# Fitting a helical minibinder to a peptidase's strands

A surface built from β-strands and loops poses an awkward chemical problem for a helix. Greasy side chains need covering, while charged groups and exposed backbone need partners to replace the water they lose. Here that surface belongs to a bacterial peptidase A2 domain-containing protein, and the binder is a 93-residue minibinder.

The target: MRFPYQGYPVRGPDGAHLTLLYRPVIPVRIIGPAGDALAYGLVDTGADDTLIPDRFLGPLGVRVASGGGATIGSVGGAVPVRYGTVDLELRRRGRSHCWSALVGFYAGNRVILGHTGFLEYVTASFNGQRRSLTLTPNGTAPPPTMSSP

The starting binder: DSEDEDIKEILKQLFEKFMALVEENLDPKDRKVMKEVLKDFIKQMEEYLEDDDGDEAKSFLNYMYAQAVNNFKIAKEFKEKLMKAFKQIIEML

Nothing here is measured in a lab: every structure and outcome is a computed prediction. Each design is compared with the parent, the best design so far.

## Helix 3 and its neighbours

What is the predicted outcome of Tyr63→Val + Phe72→Gln? A reduction. The binder gives up aromatic rings in helix 3 and the following loop, but neither this design nor the start docks convincingly, so contacts cannot explain it.

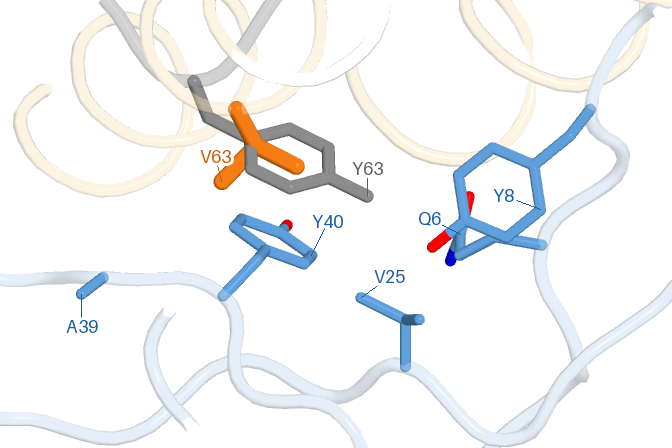
Tyr63→Val near the target's Gln6, Tyr8 and Tyr40, with the old side chain gray, the new one orange and target residues blue. In every panel, a dashed line is a polar contact in that particular model; the text counts only contacts that most of the models share.

How does Gln67→Glu alter the interaction? It enhances it, by prediction, and a credible pose emerges. On helix 3, Glu67 lies against the target's Tyr8 and Tyr40, hydrogen-bonds to Tyr8 and forms a salt bridge with Arg110. Glutamate is nearly glutamine's shape, so its charge is the likely benefit. This becomes the parent.

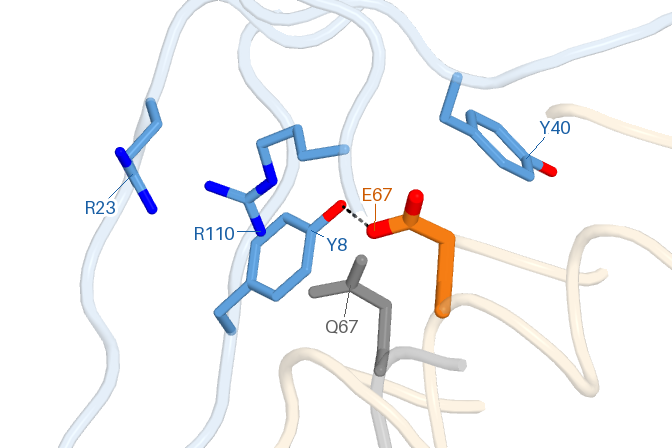
Gln67→Glu with the target's Tyr8, Arg23, Tyr40 and Arg110.

Is Asp27→Trp + Tyr48→Gln a gain, a loss or neutral? A large predicted loss, with no reliable pose. The loop residue Asp27 only grazed the target's His17, whereas Tyr48 on helix 2 covered its Pro27, Leu38 and Arg91 and hydrogen-bonded to its Arg29. Losing that ring may matter more, but neither mutation is tested alone.

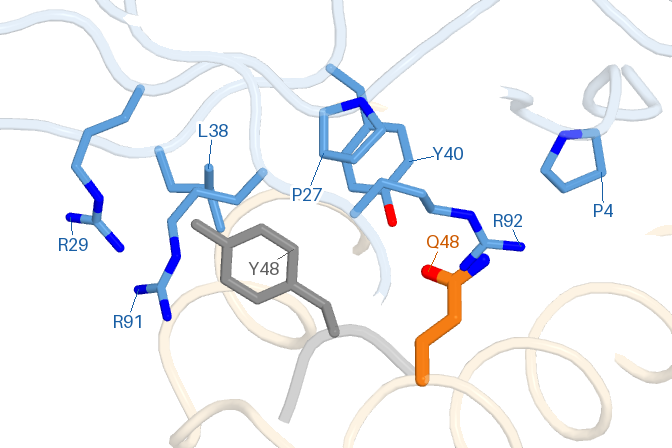
Tyr48→Gln among the target's Pro27, Arg29, Leu38 and Arg91.

Would Asp40→Gln + Glu67→Leu strengthen the grip? No, the predicted grip is far weaker and the pose becomes uncertain. Asp40 on helix 2 merely brushed the target's Gln6 and Tyr22. The likelier cause is Leu67, which can neither pair with Arg110 nor hydrogen-bond to Tyr8.

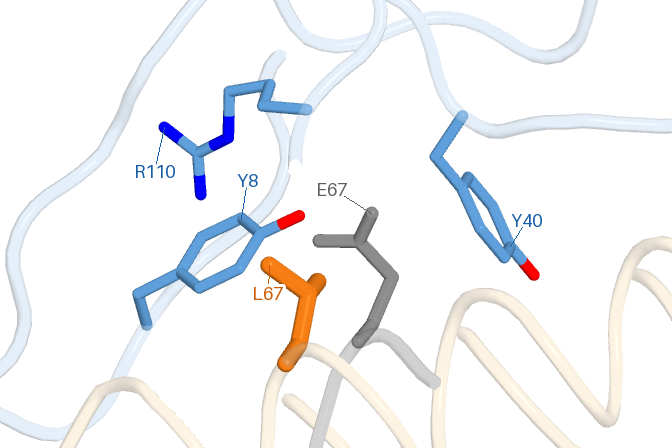
Glu67→Leu laid onto the parent's pose, beside the target's Tyr8, Tyr40 and Arg110.

## The two ends of helix 2

Is Ile7→Phe + Asp53→Glu + Glu56→Leu + Lys73→Asn tolerated? Yes, and predicted affinity improves. Leu56 on helix 3 exchanges salt bridges with the target's Arg29 and Arg91 for nonpolar contact with Pro27, Leu38 and Arg91. In the adjoining loop, the longer Glu53 takes over the pairing with Arg91.

Residue 73, in the last loop, moves its backbone hydrogen bond from the target's Pro9 to Arg11, and residue 7 on helix 1 stays out of the interface. The pose shifts too, so no single mutation earns the credit. All four carry forward.

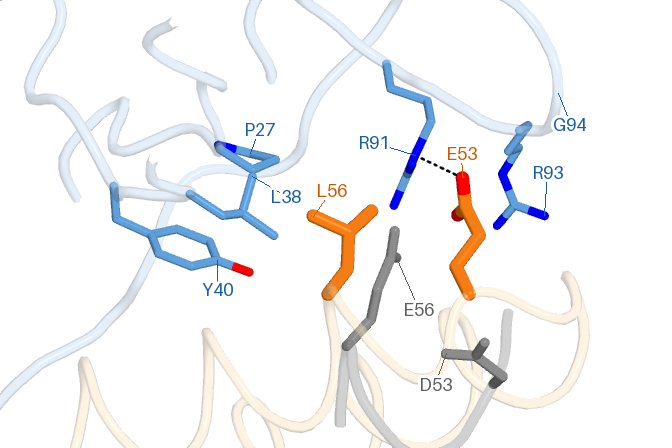
Glu56→Leu and Asp53→Glu near the target's Pro27, Leu38 and Arg91, with the old binder laid onto the new pose.

What does Asp30→Glu + Asp55→Ser do to binding? It brings a large predicted reduction and leaves no dependable pose. Asp30, early in helix 2, rested on the target's His17 and Leu18 and hydrogen-bonded to the Leu18 backbone. Asp55 on helix 3 paired with Arg91, which neutral serine cannot do. Either change could be responsible.

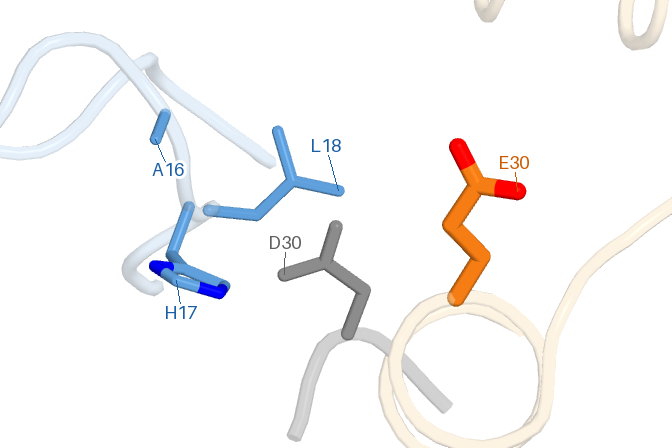
Asp30→Glu laid onto the parent's pose, beside the target's Ala16, His17 and Leu18.

How does Asp30→Gln change the interaction? It diminishes it in the prediction. Gln30 still touches the target's Leu18, but leaves His17 and hydrogen-bonds to the Ala16 backbone instead. The longer, neutral side chain seems a poorer fit.

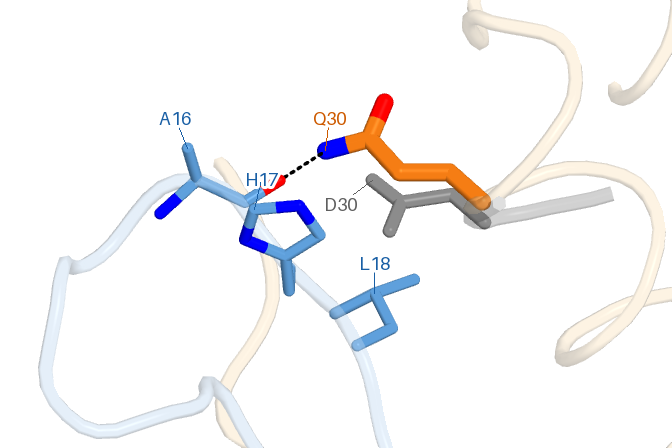
Asp30→Gln with the target's Ala16, His17 and Leu18.

## Contacts along helices 2 and 3

Does Asn71→Ser count as gain, loss or neutral? Neutral, as computed. At the end of helix 3, a glancing contact with the target's Arg110 becomes a hydrogen bond, perhaps too exposed to water to add much. The parent stays.

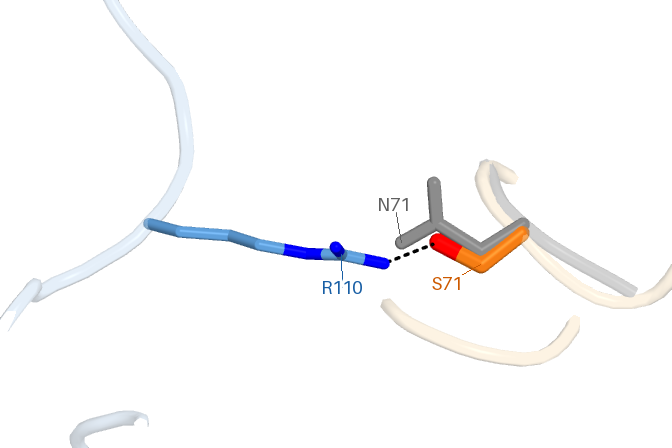
Asn71→Ser beside the target's Arg110.

Would Val37→Leu + Ser59→Leu tighten the hold? Yes, predicted binding is far stronger. On helix 2, Val37 touched the target's Tyr8 and Pro9, while Leu37 spans Gly7, Pro9 and Leu20. On helix 3, Leu59 gives up serine's hydrogen bond to the target's Leu38 backbone but covers Leu38, Ala39 and Tyr40.

The binder's Glu36 also gains bonds to the target's Tyr22 and Arg131, and Asp27 hydrogen-bonds to His17. Burying more nonpolar surface plausibly drives the gain, though the leucines' shares cannot be separated. Both enter the parent.

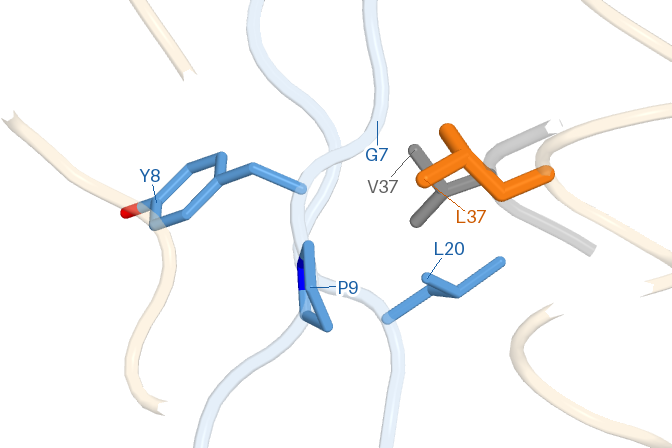
Val37→Leu with the target's Gly7, Tyr8, Pro9 and Leu20.

## Around the target's Pro9 and Leu18

Is Asp30→Glu tolerated on its own? No, predicted affinity falls sharply. Glu30 forms a salt bridge with the target's Arg11 but loses His17 and the Leu18 backbone bond. The pose shifts, and the binder's Asp27 and Lys29 also leave His17. One extra methylene apparently unseats this end of the helix.

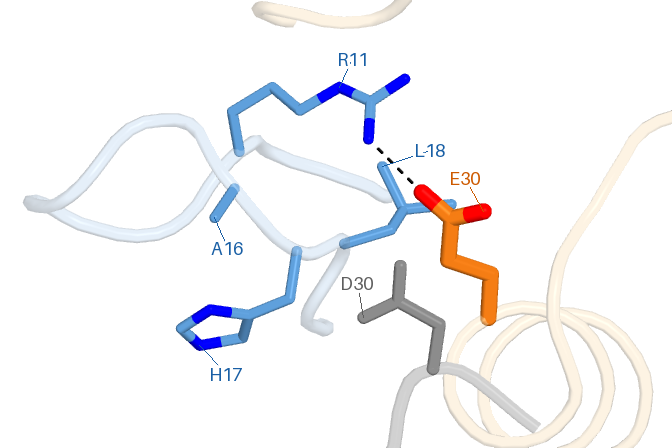
Asp30→Glu with the target's Arg11, Ala16, His17 and Leu18.

What comes of Asp30→Glu + Phe41→Gln? A large reduction in predicted binding. Phe41 on helix 2 had no stable contact, whereas Gln41 touches the target's Gln6 and hydrogen-bonds to Tyr40. That does not make up for Glu30, which again turns to Arg11 in a shifted pose.

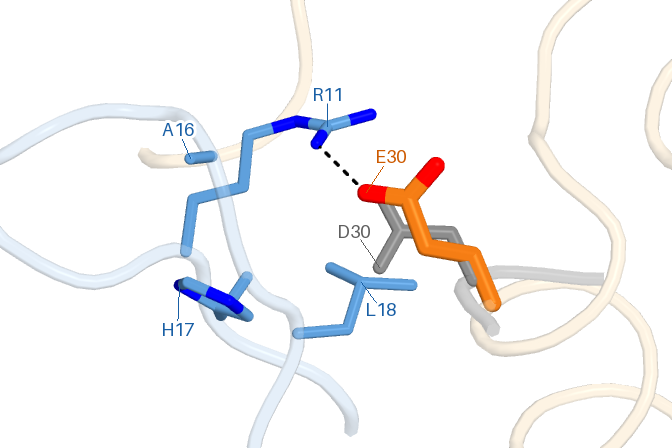
Asp30→Glu near the target's Arg11, His17 and Leu18, with the old binder laid onto the new pose.

How does Lys29→Phe + Glu67→Trp affect the interaction? It greatly diminishes it, by prediction. Phe29 on helix 2 touches the target's His17, as lysine did. Trp67 reaches Tyr8, Pro9 and Leu18 but forfeits the Arg110 salt bridge, and in the shifted pose the binder's Glu36 loses Tyr22 and Arg131. The added bulk probably displaces more than it contributes.

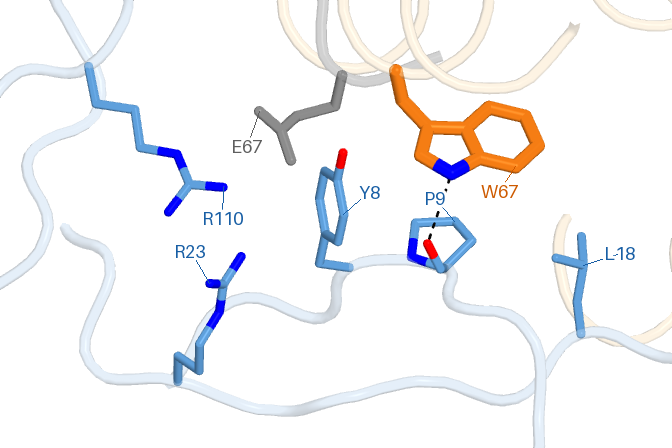
Glu67→Trp among the target's Tyr8, Pro9, Leu18 and Arg110.

Is Ile74→Leu a gain, a loss or neutral? A large computed loss, with no trustworthy pose. Ile74, in the last loop, nestled against the target's Pro9 and Leu18. Leucine is the same size but branches farther from the backbone, so shape seems to matter here.

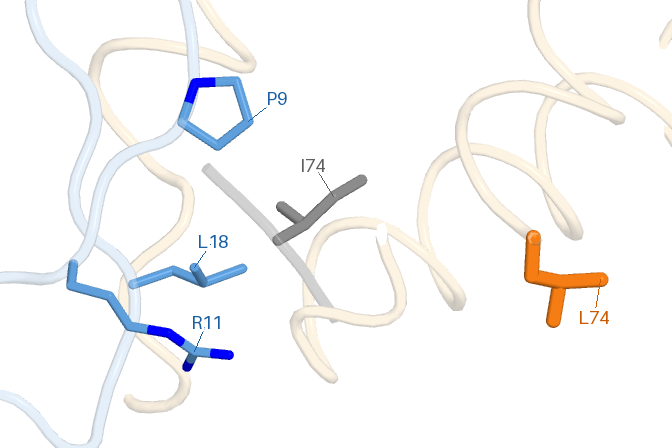
Ile74→Leu laid onto the parent's pose, near the target's Pro9, Arg11 and Leu18.

## Across the face and out to helix 1

Would Leu56→Val strengthen the grip? No, it greatly weakens the modelled grip. Leu56 lay on the target's Leu38 and Arg91, and valine appears too short to reach them. The binder's nearby Glu53 also loses its salt bridge with Arg91.

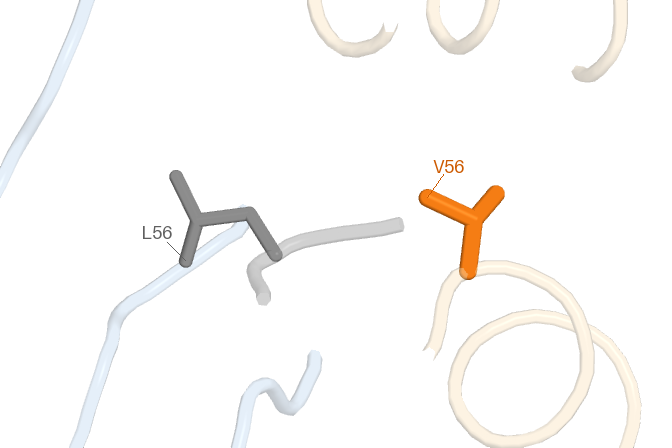
Leu56→Val, with the old binder laid onto the new pose and no target residue close enough to draw.

Does affinity survive Asp30→Glu + Glu36→Arg? No, it is predicted to drop steeply, and the pose moves. Glu30 retains only its touch on the target's Leu18. Arg36 still meets Leu20 but loses Tyr22 and Arg131, whose charge it now shares. Since Glu30 alone is so costly, the reversal's own effect is unclear.

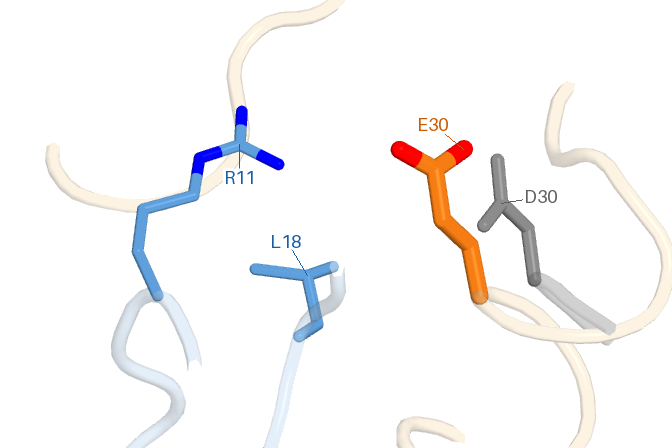
Asp30→Glu near the target's Arg11 and Leu18, with the old binder laid onto the new pose.

What is the outcome of Asp30→Val? A large predicted reduction. Valine touches the target's Leu18, but its side chain cannot hydrogen-bond to the backbone. The pose shifts, and the binder's Met34 leaves Pro9 and Leu18. With the longer replacements, this suggests that position 30 needs to be both short and polar.

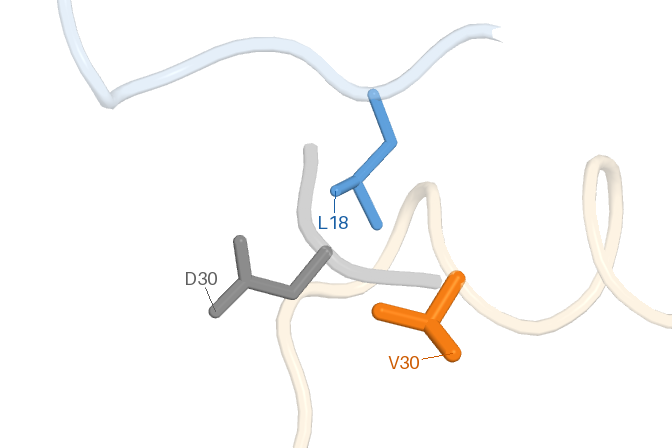
Asp30→Val beside the target's Leu18, with the old binder laid onto the new pose.

How does Glu67→Gly + Asn71→Asp alter the interaction? The predicted interaction is much diminished. Gly67 loses the salt bridge with the target's Arg110 and may loosen helix 3. Asp71 does not take over the pairing, and loses even asparagine's faint contacts with Tyr8, Pro9 and Arg110.

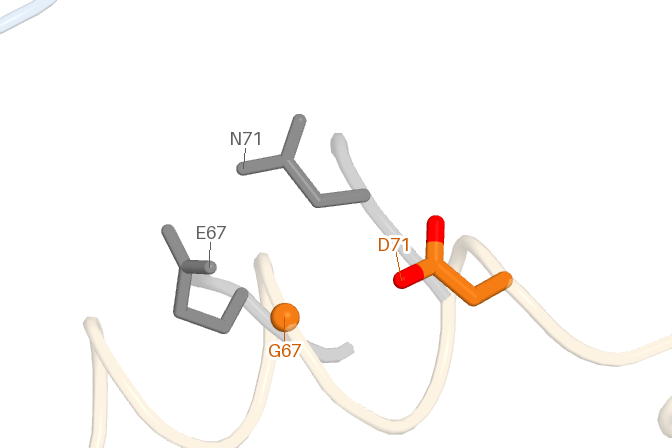
Asn71→Asp and Glu67→Gly, with the old binder laid onto the new pose and no target residue close enough to draw.

Is Ser2→Tyr a gain, a loss or neutral? Neutral in the prediction. Neither residue makes lasting contact with the target from the start of helix 1, and the parent stays.

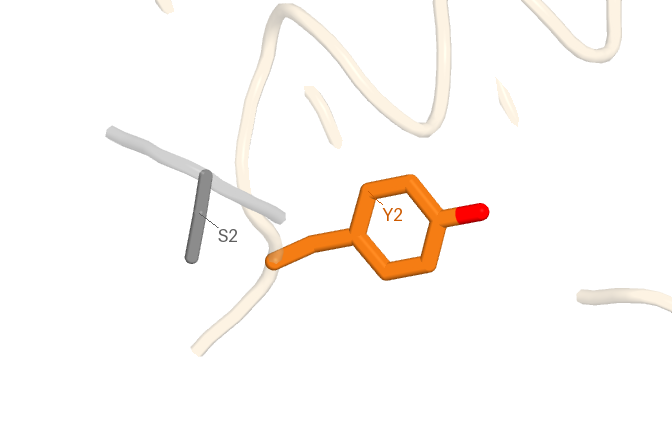
Ser2→Tyr, with the old binder laid onto the new pose and no target residue close enough to draw.

## What this target wants

The best design carries Ile7→Phe + Val37→Leu + Asp53→Glu + Glu56→Leu + Ser59→Leu + Gln67→Glu + Lys73→Asn. It has a confident modelled interface and is predicted to bind far better than the start.

Its sequence: DSEDEDFKEILKQLFEKFMALVEENLDPKDRKVMKELLKDFIKQMEEYLEDDEGDLAKLFLNYMYAEAVNNFNIAKEFKEKLMKAFKQIIEML

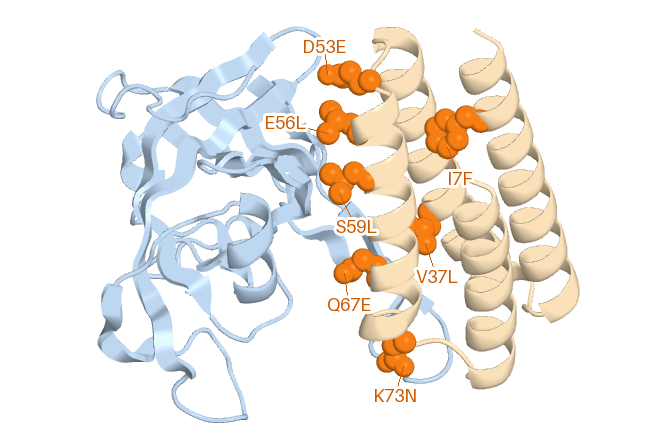
The final complex, with the target pale blue, the binder pale orange and side chains that differ from the start as orange spheres.

The predictions favor well-fitted nonpolar side chains on two patches. The binder's Met34, Leu37 and Ile74 gather around the target's Pro9, Leu18 and Leu20, while Leu56 and Leu59 cover its Leu38. Aromatic residues at binder positions 48, 60, 63 and 72 meet the target's Tyr40, Gln6 and Tyr8, though none is tested alone.

Around these patches, the predictions favor acids facing the target's arginines: Glu67 with Arg110, Glu53 and Asp55 with Arg91, Glu36 with Arg131, and Glu47 and Asp51 with Arg93. Of these, only Glu67 has a single mutation to support it. At binder position 30, aspartate against the target's Leu18 backbone outperforms every replacement tried.

The predictions disfavor lengthening Asp30 or making it nonpolar, shortening Leu56, rebranching Ile74 and removing the charge at 67. They also caution against a new salt bridge or a larger ring that costs the binder contacts it already has.